A lone tryptophan sits in a loop between a helix and a strand at the binding site of this target, an S24/S26 family peptidase from Metabacillus. Every structure and outcome described here was computed, and none was measured.

Target sequence: MQVNETTIILLKRTIENQGWIELPSEGFSMYPFIRRGDVCRFGVFETVSKGEILLFHTAEGRLVAHRYYKKKEEHYFFKGDTNECMDSPVQKGQIIGKLISIKKKKLVVQMDRFFPKSYGFAVSSTHLTARFFRFLLRRKPGDDSYV

Starting minibinder: MSEKEELEEDAEDLSEEDIKEIKKAFKEFQKLYKRYEKAVKKASSEKEVAKEIDKFQVELNKLIKKQPNPKAKKELKKYREQVNKAVFGDLSIS

Predicted structure:
């Protein structure tokens, strides 16, 4: 699904006006931390720290929530937890919000708590976890249907 | 934490005053929505429509903030969720 410029502007304004917006996850790139069907809440951001997850749009208009790794000059670098390679460089204007909580079936994960911070630090410190998570993702029932 | 438990608790304890305030809040929402509809009909571009949606969101959030009755405030937040669904449709993150 591709979003247009008007929708992106409204997403940013909605976050500014009410403090947050919620969007469901349909992808697998942040498995197992974010799973398909989880509802992600995104809020305002002023700064970003390595290991945090942010919502941004691609040049093609896809909405992506990936983990932040580094900034080089005016480009922000993100990667999905199951991906071995960084995403294409992201400009600040493409960033829509910062993940503040995840509503799962039985609980809500608050991103400012110890475990999400520790998980983000561990994952962002090594690329070997992407191979491990991708292996686990392939072993789920029906994994062949997600290739 | 359970949304089901919260909803059941709220739905069972509506006073006559709560019902009156909920109806009043709905009328205020309707008035705001009708002004928004008129403005969007006059809009000639996607940018103008987006500006009107933004104005509507600002005014709806003001209405929510100033609402003193907790039950009516909760209803206005439900209306806000319906508006968000109408504006953003079935957007999801990949």
């Amino acid at each position: 699904m591709q979003v247009n410029e008007t929708t992106i502007i409204l997403l940013k304004r909605t976050i500014e006006n009410q403090g947050w917006i919620e969007l469901p996850s349909e992808g697998f790139s942040m498995y197992p931390f974010i799973r398909r069907g989880d509802v992600c809440r995104f809020g305002v951001f002023e700064t970003v720290s390595k290991g945090e997850i942010l919502l941004f749009h691609t040049a093609e208009g896809r909405l992506v929530a990936h983990r932040y790794y580094k900034k080089k000059e005016e480009h922000y670098f993100f990667k999905g937890d199951t991906n071995e390679c960084m995403d294409s460089p992201v400009q600040k204007g493409q960033i829509i919000g910062k993940l503040i909580s995840i509503k799962k079936k039985k609980l809500v994960v608050q991103m400012d708590r110890f475990f999400p911070k520790s998980y983000g630090f561990a994952v962002s410190s090594t690329h070997l976890t992407a191979r491990f998570f991708r292996f686990l993702l392939r072993r789920k029932p029906g994994d062949d249907s997600y290739v | 934490m359970s949304e089901k438990e919260e909803l059941e608790e709220d739905a069972e304890d509506l006073s006559e005053e709560d019902i009156k305030e909920i109806k009043k809040a709905f009328k205020e929402f309707q008035k705001l929505y009708k002004r928004y509809e008129k403005a969007v009909k006059k809009a000639s571009s996607e940018k103008e429509v987006a500006k009107e949606i933004d104005k509507f969101q600002v005014e709806l959030n003001k209405l929510i903030k100033k609402q003193p009755n907790p039950k009516a405030k909760k209803e206005l937040k439900k209306y806000r969720e319906q508006v968000n669904k109408a504006v953003f449709g079935d957007l999801s993150i990949s």

That tryptophan is target W20. In the starting model, binder helices 3 and 4 lay against the target helix spanning T6 to Q18, while the binder's tail ran along neighboring strands. Each step changed the baseline, meaning the best design so far, and was compared with it. All changed residues are the binder's.

## Step 1: E3Y/V58D/N61L

E3, in helix 1, had no lasting target contact. In helix 3, V58 grazed target R13 and N17, and N61 rested against target Q18. The combination was predicted to be severely deleterious. L61 shifted to target N17, Y3 and D58 made no steady contact, and binder D54 lost its hydrogen bond to N17. Leucine may suit this polar patch poorly, though the other changes could be responsible.

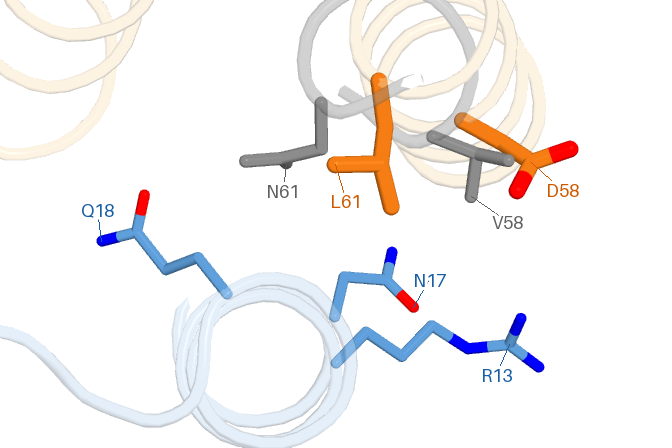
N61L and V58D near target R13, N17 and Q18, with old side chains gray, new ones orange and target residues blue. The close-ups each come from a single predicted structure, whose polar contacts are dashed; the text goes by what most predictions agree on, which may be fewer bonds.

## Step 2: N61Q/R80Q

N61 and helix 4's R80 both touched target Q18, R80 also through a hydrogen bond. This pair was predicted to improve binding and became the baseline. Q80 kept that bond, and the longer Q61 reached both target N17 and Q18. Binder Q57 gained a backbone hydrogen bond with N17, while binder D54 and N84 lost their bonds to N17 and Q18, respectively. Neutral amides plausibly complement this amide-rich patch, but neither change was tested alone.

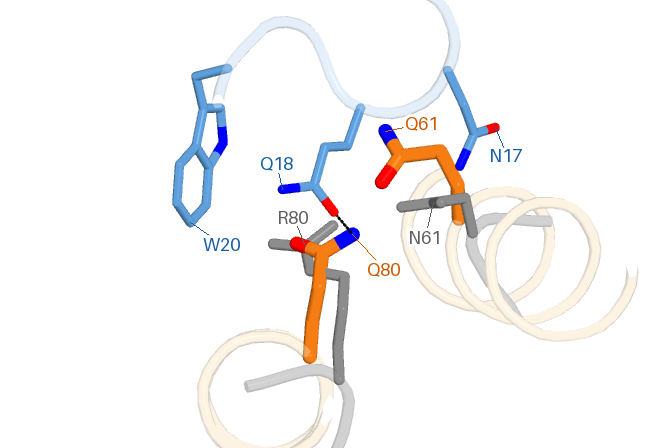
R80Q and N61Q beside target N17, Q18 and W20.

## Step 3: V40I/D90G

V40, in helix 2, had no steady target contact, and the tail's D90 only brushed target M1. The variant underperformed in silico. Neither position gained a contact, and binder Q57 and Q61 lost their links to target N17 as D54 regained its own. Glycine may have loosened the tail, but the contacts offer no clear explanation.

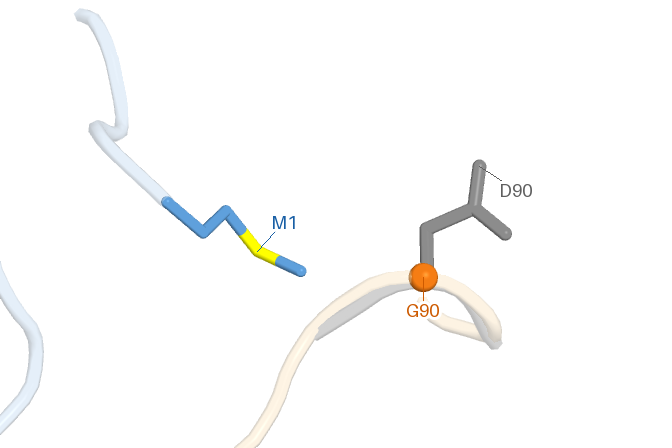
D90G next to target M1.

## Step 4: F26Y/E75H/N84T

F26 (helix 2) and E75 (helix 4) were not engaging the target, while N84 (helix 4) leaned on target I21. These changes were predicted to be beneficial and were carried forward. T84 hydrogen-bonded to target Q18 and packed against W20, which binder E81 now touched too, although binder F88 left target I21. Threonine's hydroxyl and methyl could suit a spot between an amide and an aromatic ring. Y26 and H75 stayed off the interface but may have contributed indirectly.

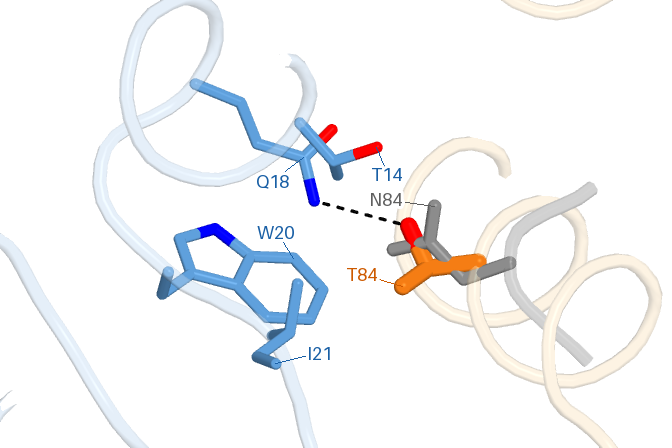
N84T among target T14, Q18, W20 and I21.

## Step 5: A50P/I53M/F88Y

In helix 3, A50 grazed target T6 and L10, and I53 met L10. F88, in helix 4, nestled against target L10, L11 and T14. The trio was predicted to be highly damaging. Yet contacts grew: P50 packed against target T6, I9 and L10, M53 kept L10, and Y88 added I21 plus hydrogen bonds to T14 and the L10 backbone. Proline straining the helix, or a hydroxyl crowding a greasy site, may have outweighed these gains.

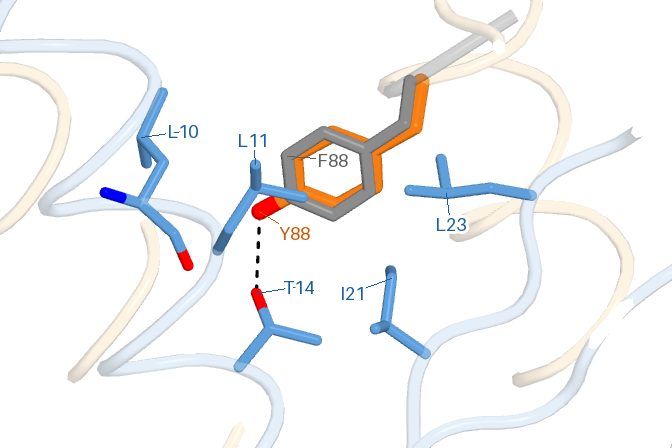
F88Y with target L10, L11, T14, I21 and L23.

## Step 6: E46I/D54E

In helix 3, E46 hydrogen-bonded to target N4 and touched T6, while D54 formed a salt bridge with target R13. The predicted effect was neutral, so the baseline stayed. I46 gave up the bond but retained T6, and E54 preserved the bridge. Arginine's flexible side chain can probably accommodate either acid.

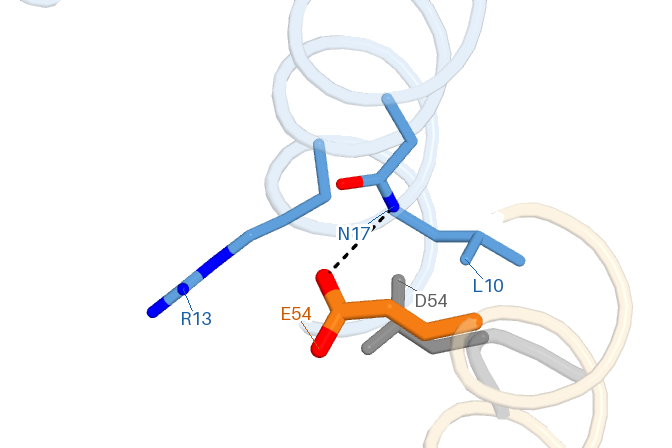
D54E facing target L10, R13 and N17.

## Step 7: Q80A/E81K/I93Y

Q80 hydrogen-bonded to target Q18 and touched W20, and E81 lay against W20 while forming a salt bridge with target R41. The tail's I93 sat among target L23, C40, F42, V64 and A65, its backbone bonded to P24, E26 and G27. Modelled binding was greatly impaired, and no reliable pose emerged. An overfilled pocket, a reversed charge near R41 and the removed amide are all possible causes.

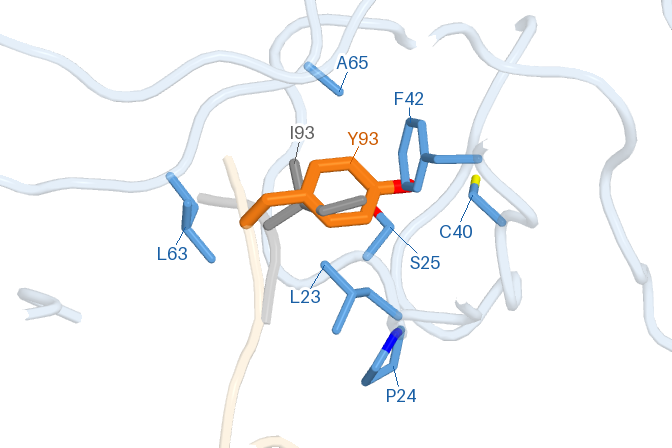
I93Y amid target L23, C40, F42, L63 and A65.

## Step 8: E46I/E81R/L91K

E46 contacted target N4 and T6, E81 met target W20 and R41, and the tail's L91 covered target V3, L11 and L63. This set was predicted to be deleterious. R81 kept W20 but brought positive charge close to target R41 and K103, while K91 retained only V3. I46 made just glancing contact. Since E46I had been tolerated alongside D54E, charge repulsion and lost hydrophobic packing are the likelier causes.

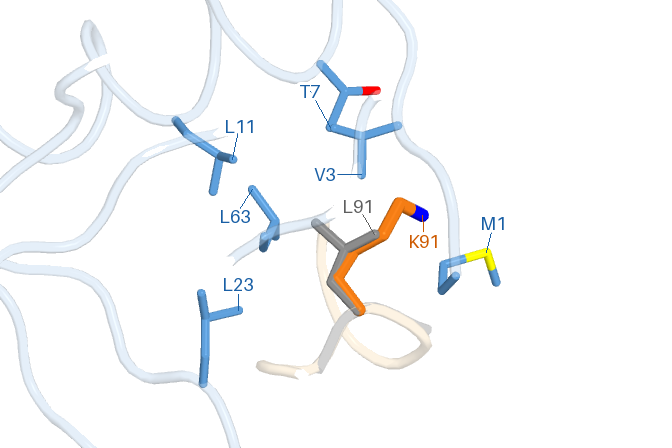
L91K near target V3, L11, L23 and L63.

## Step 9: E46K/E81T/F88N

E46 bonded to target N4, E81 paired with target R41, and F88 covered target L10, L11 and T14. The variant underperformed badly in silico and could not be placed with confidence. A small polar asparagine would presumably leave the leucines uncovered, though both acids were also removed.

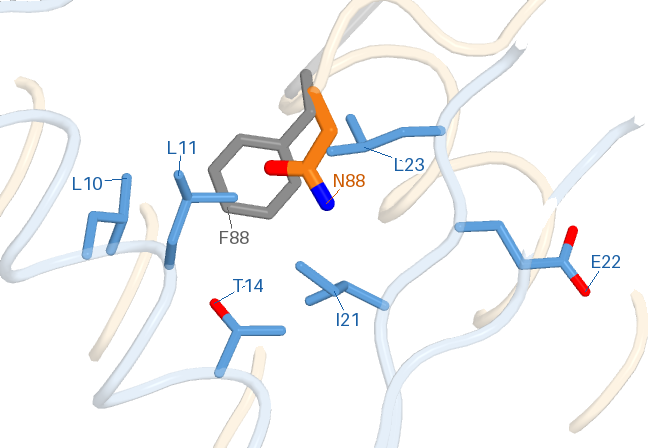
F88N, overlaid on the baseline pose, with target L10, L11, T14 and I21.

## Step 10: E46F/K47L

E46 touched target N4 and T6, and its neighbor K47 skimmed T6. Both changes together were predicted to be tolerated, without displacing the baseline. F46 lay against T6, and L47 still only skimmed it. As in step 6, the hydrogen bond to N4 appeared dispensable.

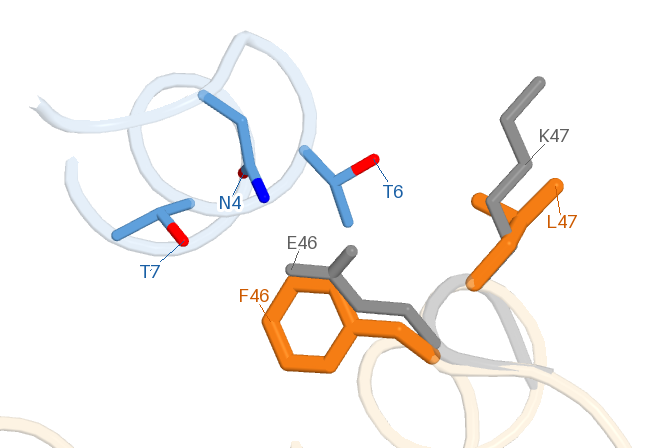
E46F and K47L beside target N4, T6 and T7.

## Step 11: A50G/D54M

A50 lightly touched target T6 and L10, and D54 paired with target R13. The changes were predicted to impair binding. M54 packed against L10 and R13 but could not form a salt bridge, and G50 grazed only L10. Given that glutamate had been tolerated at 54, the charge may matter, although glycine could also have weakened the helix.

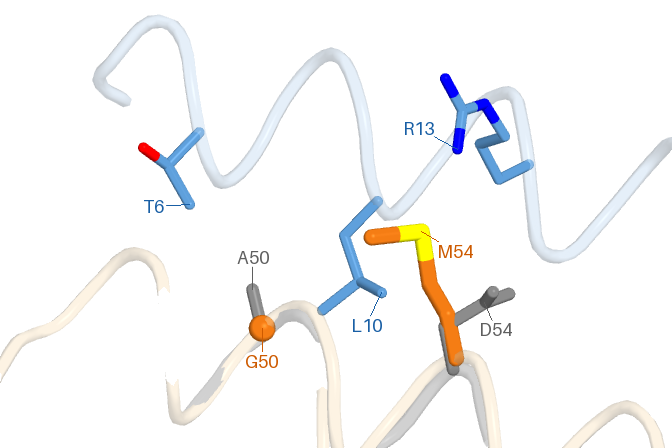
D54M and A50G opposite target T6, L10 and R13.

## Step 12: E46R/F88H/I93D

E46 met target N4 and T6, F88 lay on the target's helical leucines, and I93 occupied the pocket around target L23 and F42. The predicted damage was severe, with no trustworthy pose. Burying aspartate in a nonpolar pocket would be costly, and histidine is more polar than phenylalanine, but the effects could not be separated.

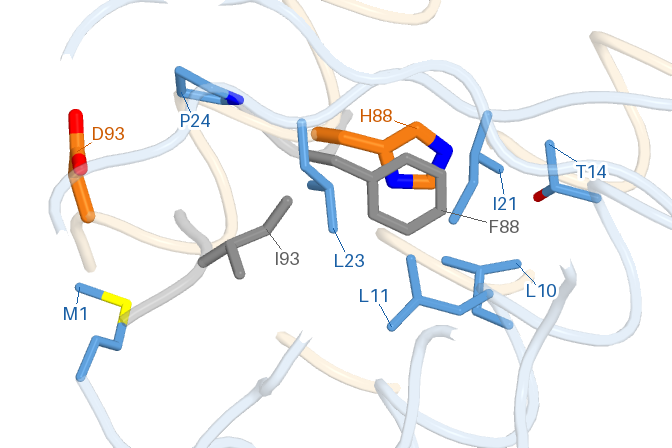
I93D and F88H, overlaid on the baseline pose, with target L10, L11, T14, L23 and P24.

## Step 13: Q57N/Q61N

In helix 3, Q57 packed against and hydrogen-bonded to target T14 and had a backbone bond with N17. Q61 touched target N17 and Q18. Shortening both was predicted to be neutral, and the baseline was retained. N57 lost T14 but kept the N17 bond, while N61 kept its packing and added a bond to the N17 backbone, perhaps compensating.

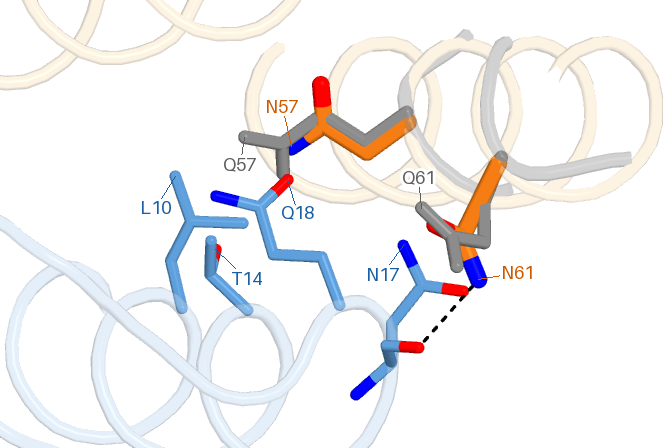
Q57N and Q61N along target T14, N17 and Q18.

## Step 14: A50E/Q57M

A50 sat close to target T6 and L10, and Q57 engaged target T14 and N17. Here the prediction was strongly deleterious. M57 kept its packing and backbone bond but lost the hydrogen bond to T14, while E50 touched T6, which binder E46 no longer packed against. Step 13 had absorbed similar losses, so a bulky acid at 50 or the absence of an amide at 57 may be to blame.

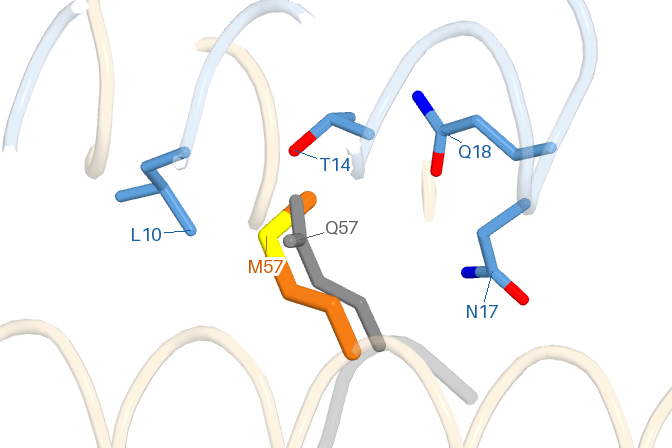
Q57M by target L10, T14, N17 and Q18.

## Step 15: K47H/I93T

K47 just reached target T6, whereas I93 filled the nonpolar pocket among the target's strands. The pair was predicted to impair binding drastically, leaving the pose uncertain. Because position 47 had accepted leucine, suspicion falls mainly on threonine, which is smaller and more polar than isoleucine.

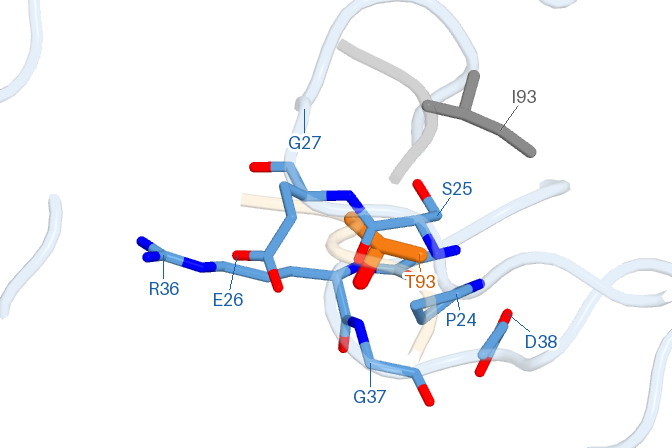
I93T, overlaid on the baseline pose, with target P24, S25, E26 and G27.

## Step 16: D90M/S94N

D90 brushed target M1. The terminal S94 paired backbones with target L63 and also bonded to that backbone through its side chain. This variant underperformed in silico. M90 packed against M1, but N94 kept only the backbone pairing, and binder I93 lost target V64. Serine's short hydroxyl may help seat the tail, although the change at 90 could also have mattered.

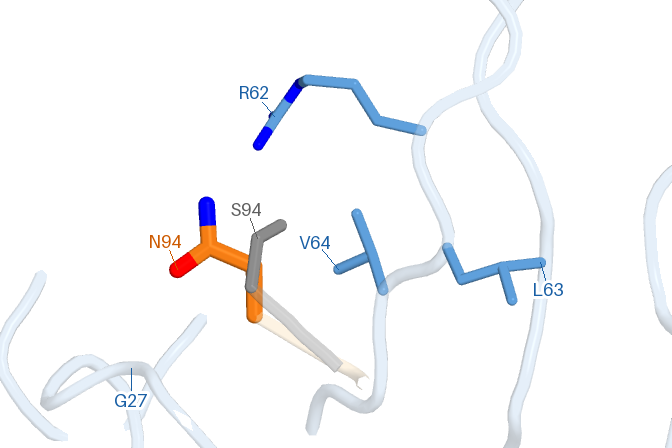
S94N alongside target G27, R62, L63 and V64.

## What the target wants

The best design came from step 4 and carried F26Y/N61Q/E75H/R80Q/N84T. It far outperformed the start in silico, with a confidently predicted interface.

Final sequence: MSEKEELEEDAEDLSEEDIKEIKKAYKEFQKLYKRYEKAVKKASSEKEVAKEIDKFQVELQKLIKKQPNPKAKKHLKKYQEQVTKAVFGDLSIS

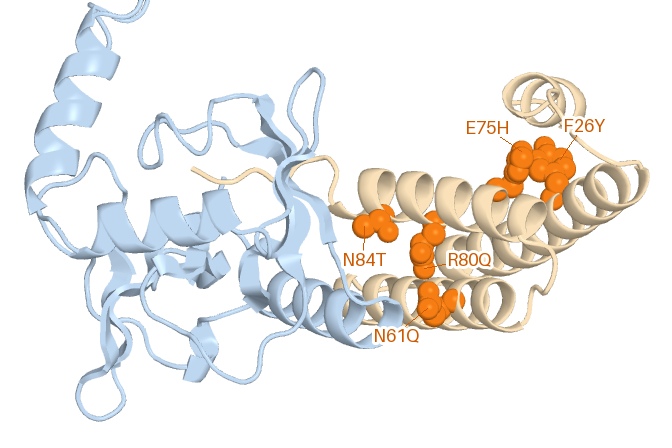
The final complex, with the target pale blue, the binder pale orange and side chains differing from the start as orange spheres.

Although every step combined several changes, the predictions favor a hydrophobic core of binder F88 on target L10 and L11, L91 against target V3, L11 and L63, and I93 in the pocket lined by target L23, C40, F42 and A65. The tail's backbone bonds, with serine at 94, complete that anchor.

Around it, they favor amides at binder 57, 61 and 80 for target T14, N17 and Q18, threonine at 84 beside target W20, and acids at 54 and 81 for target R13 and R41. Binder positions 46 and 47 tolerated hydrophobic replacements. The models argue against polar or oversized residues in the core, positive charge at 81, and proline, glycine or glutamate in place of A50.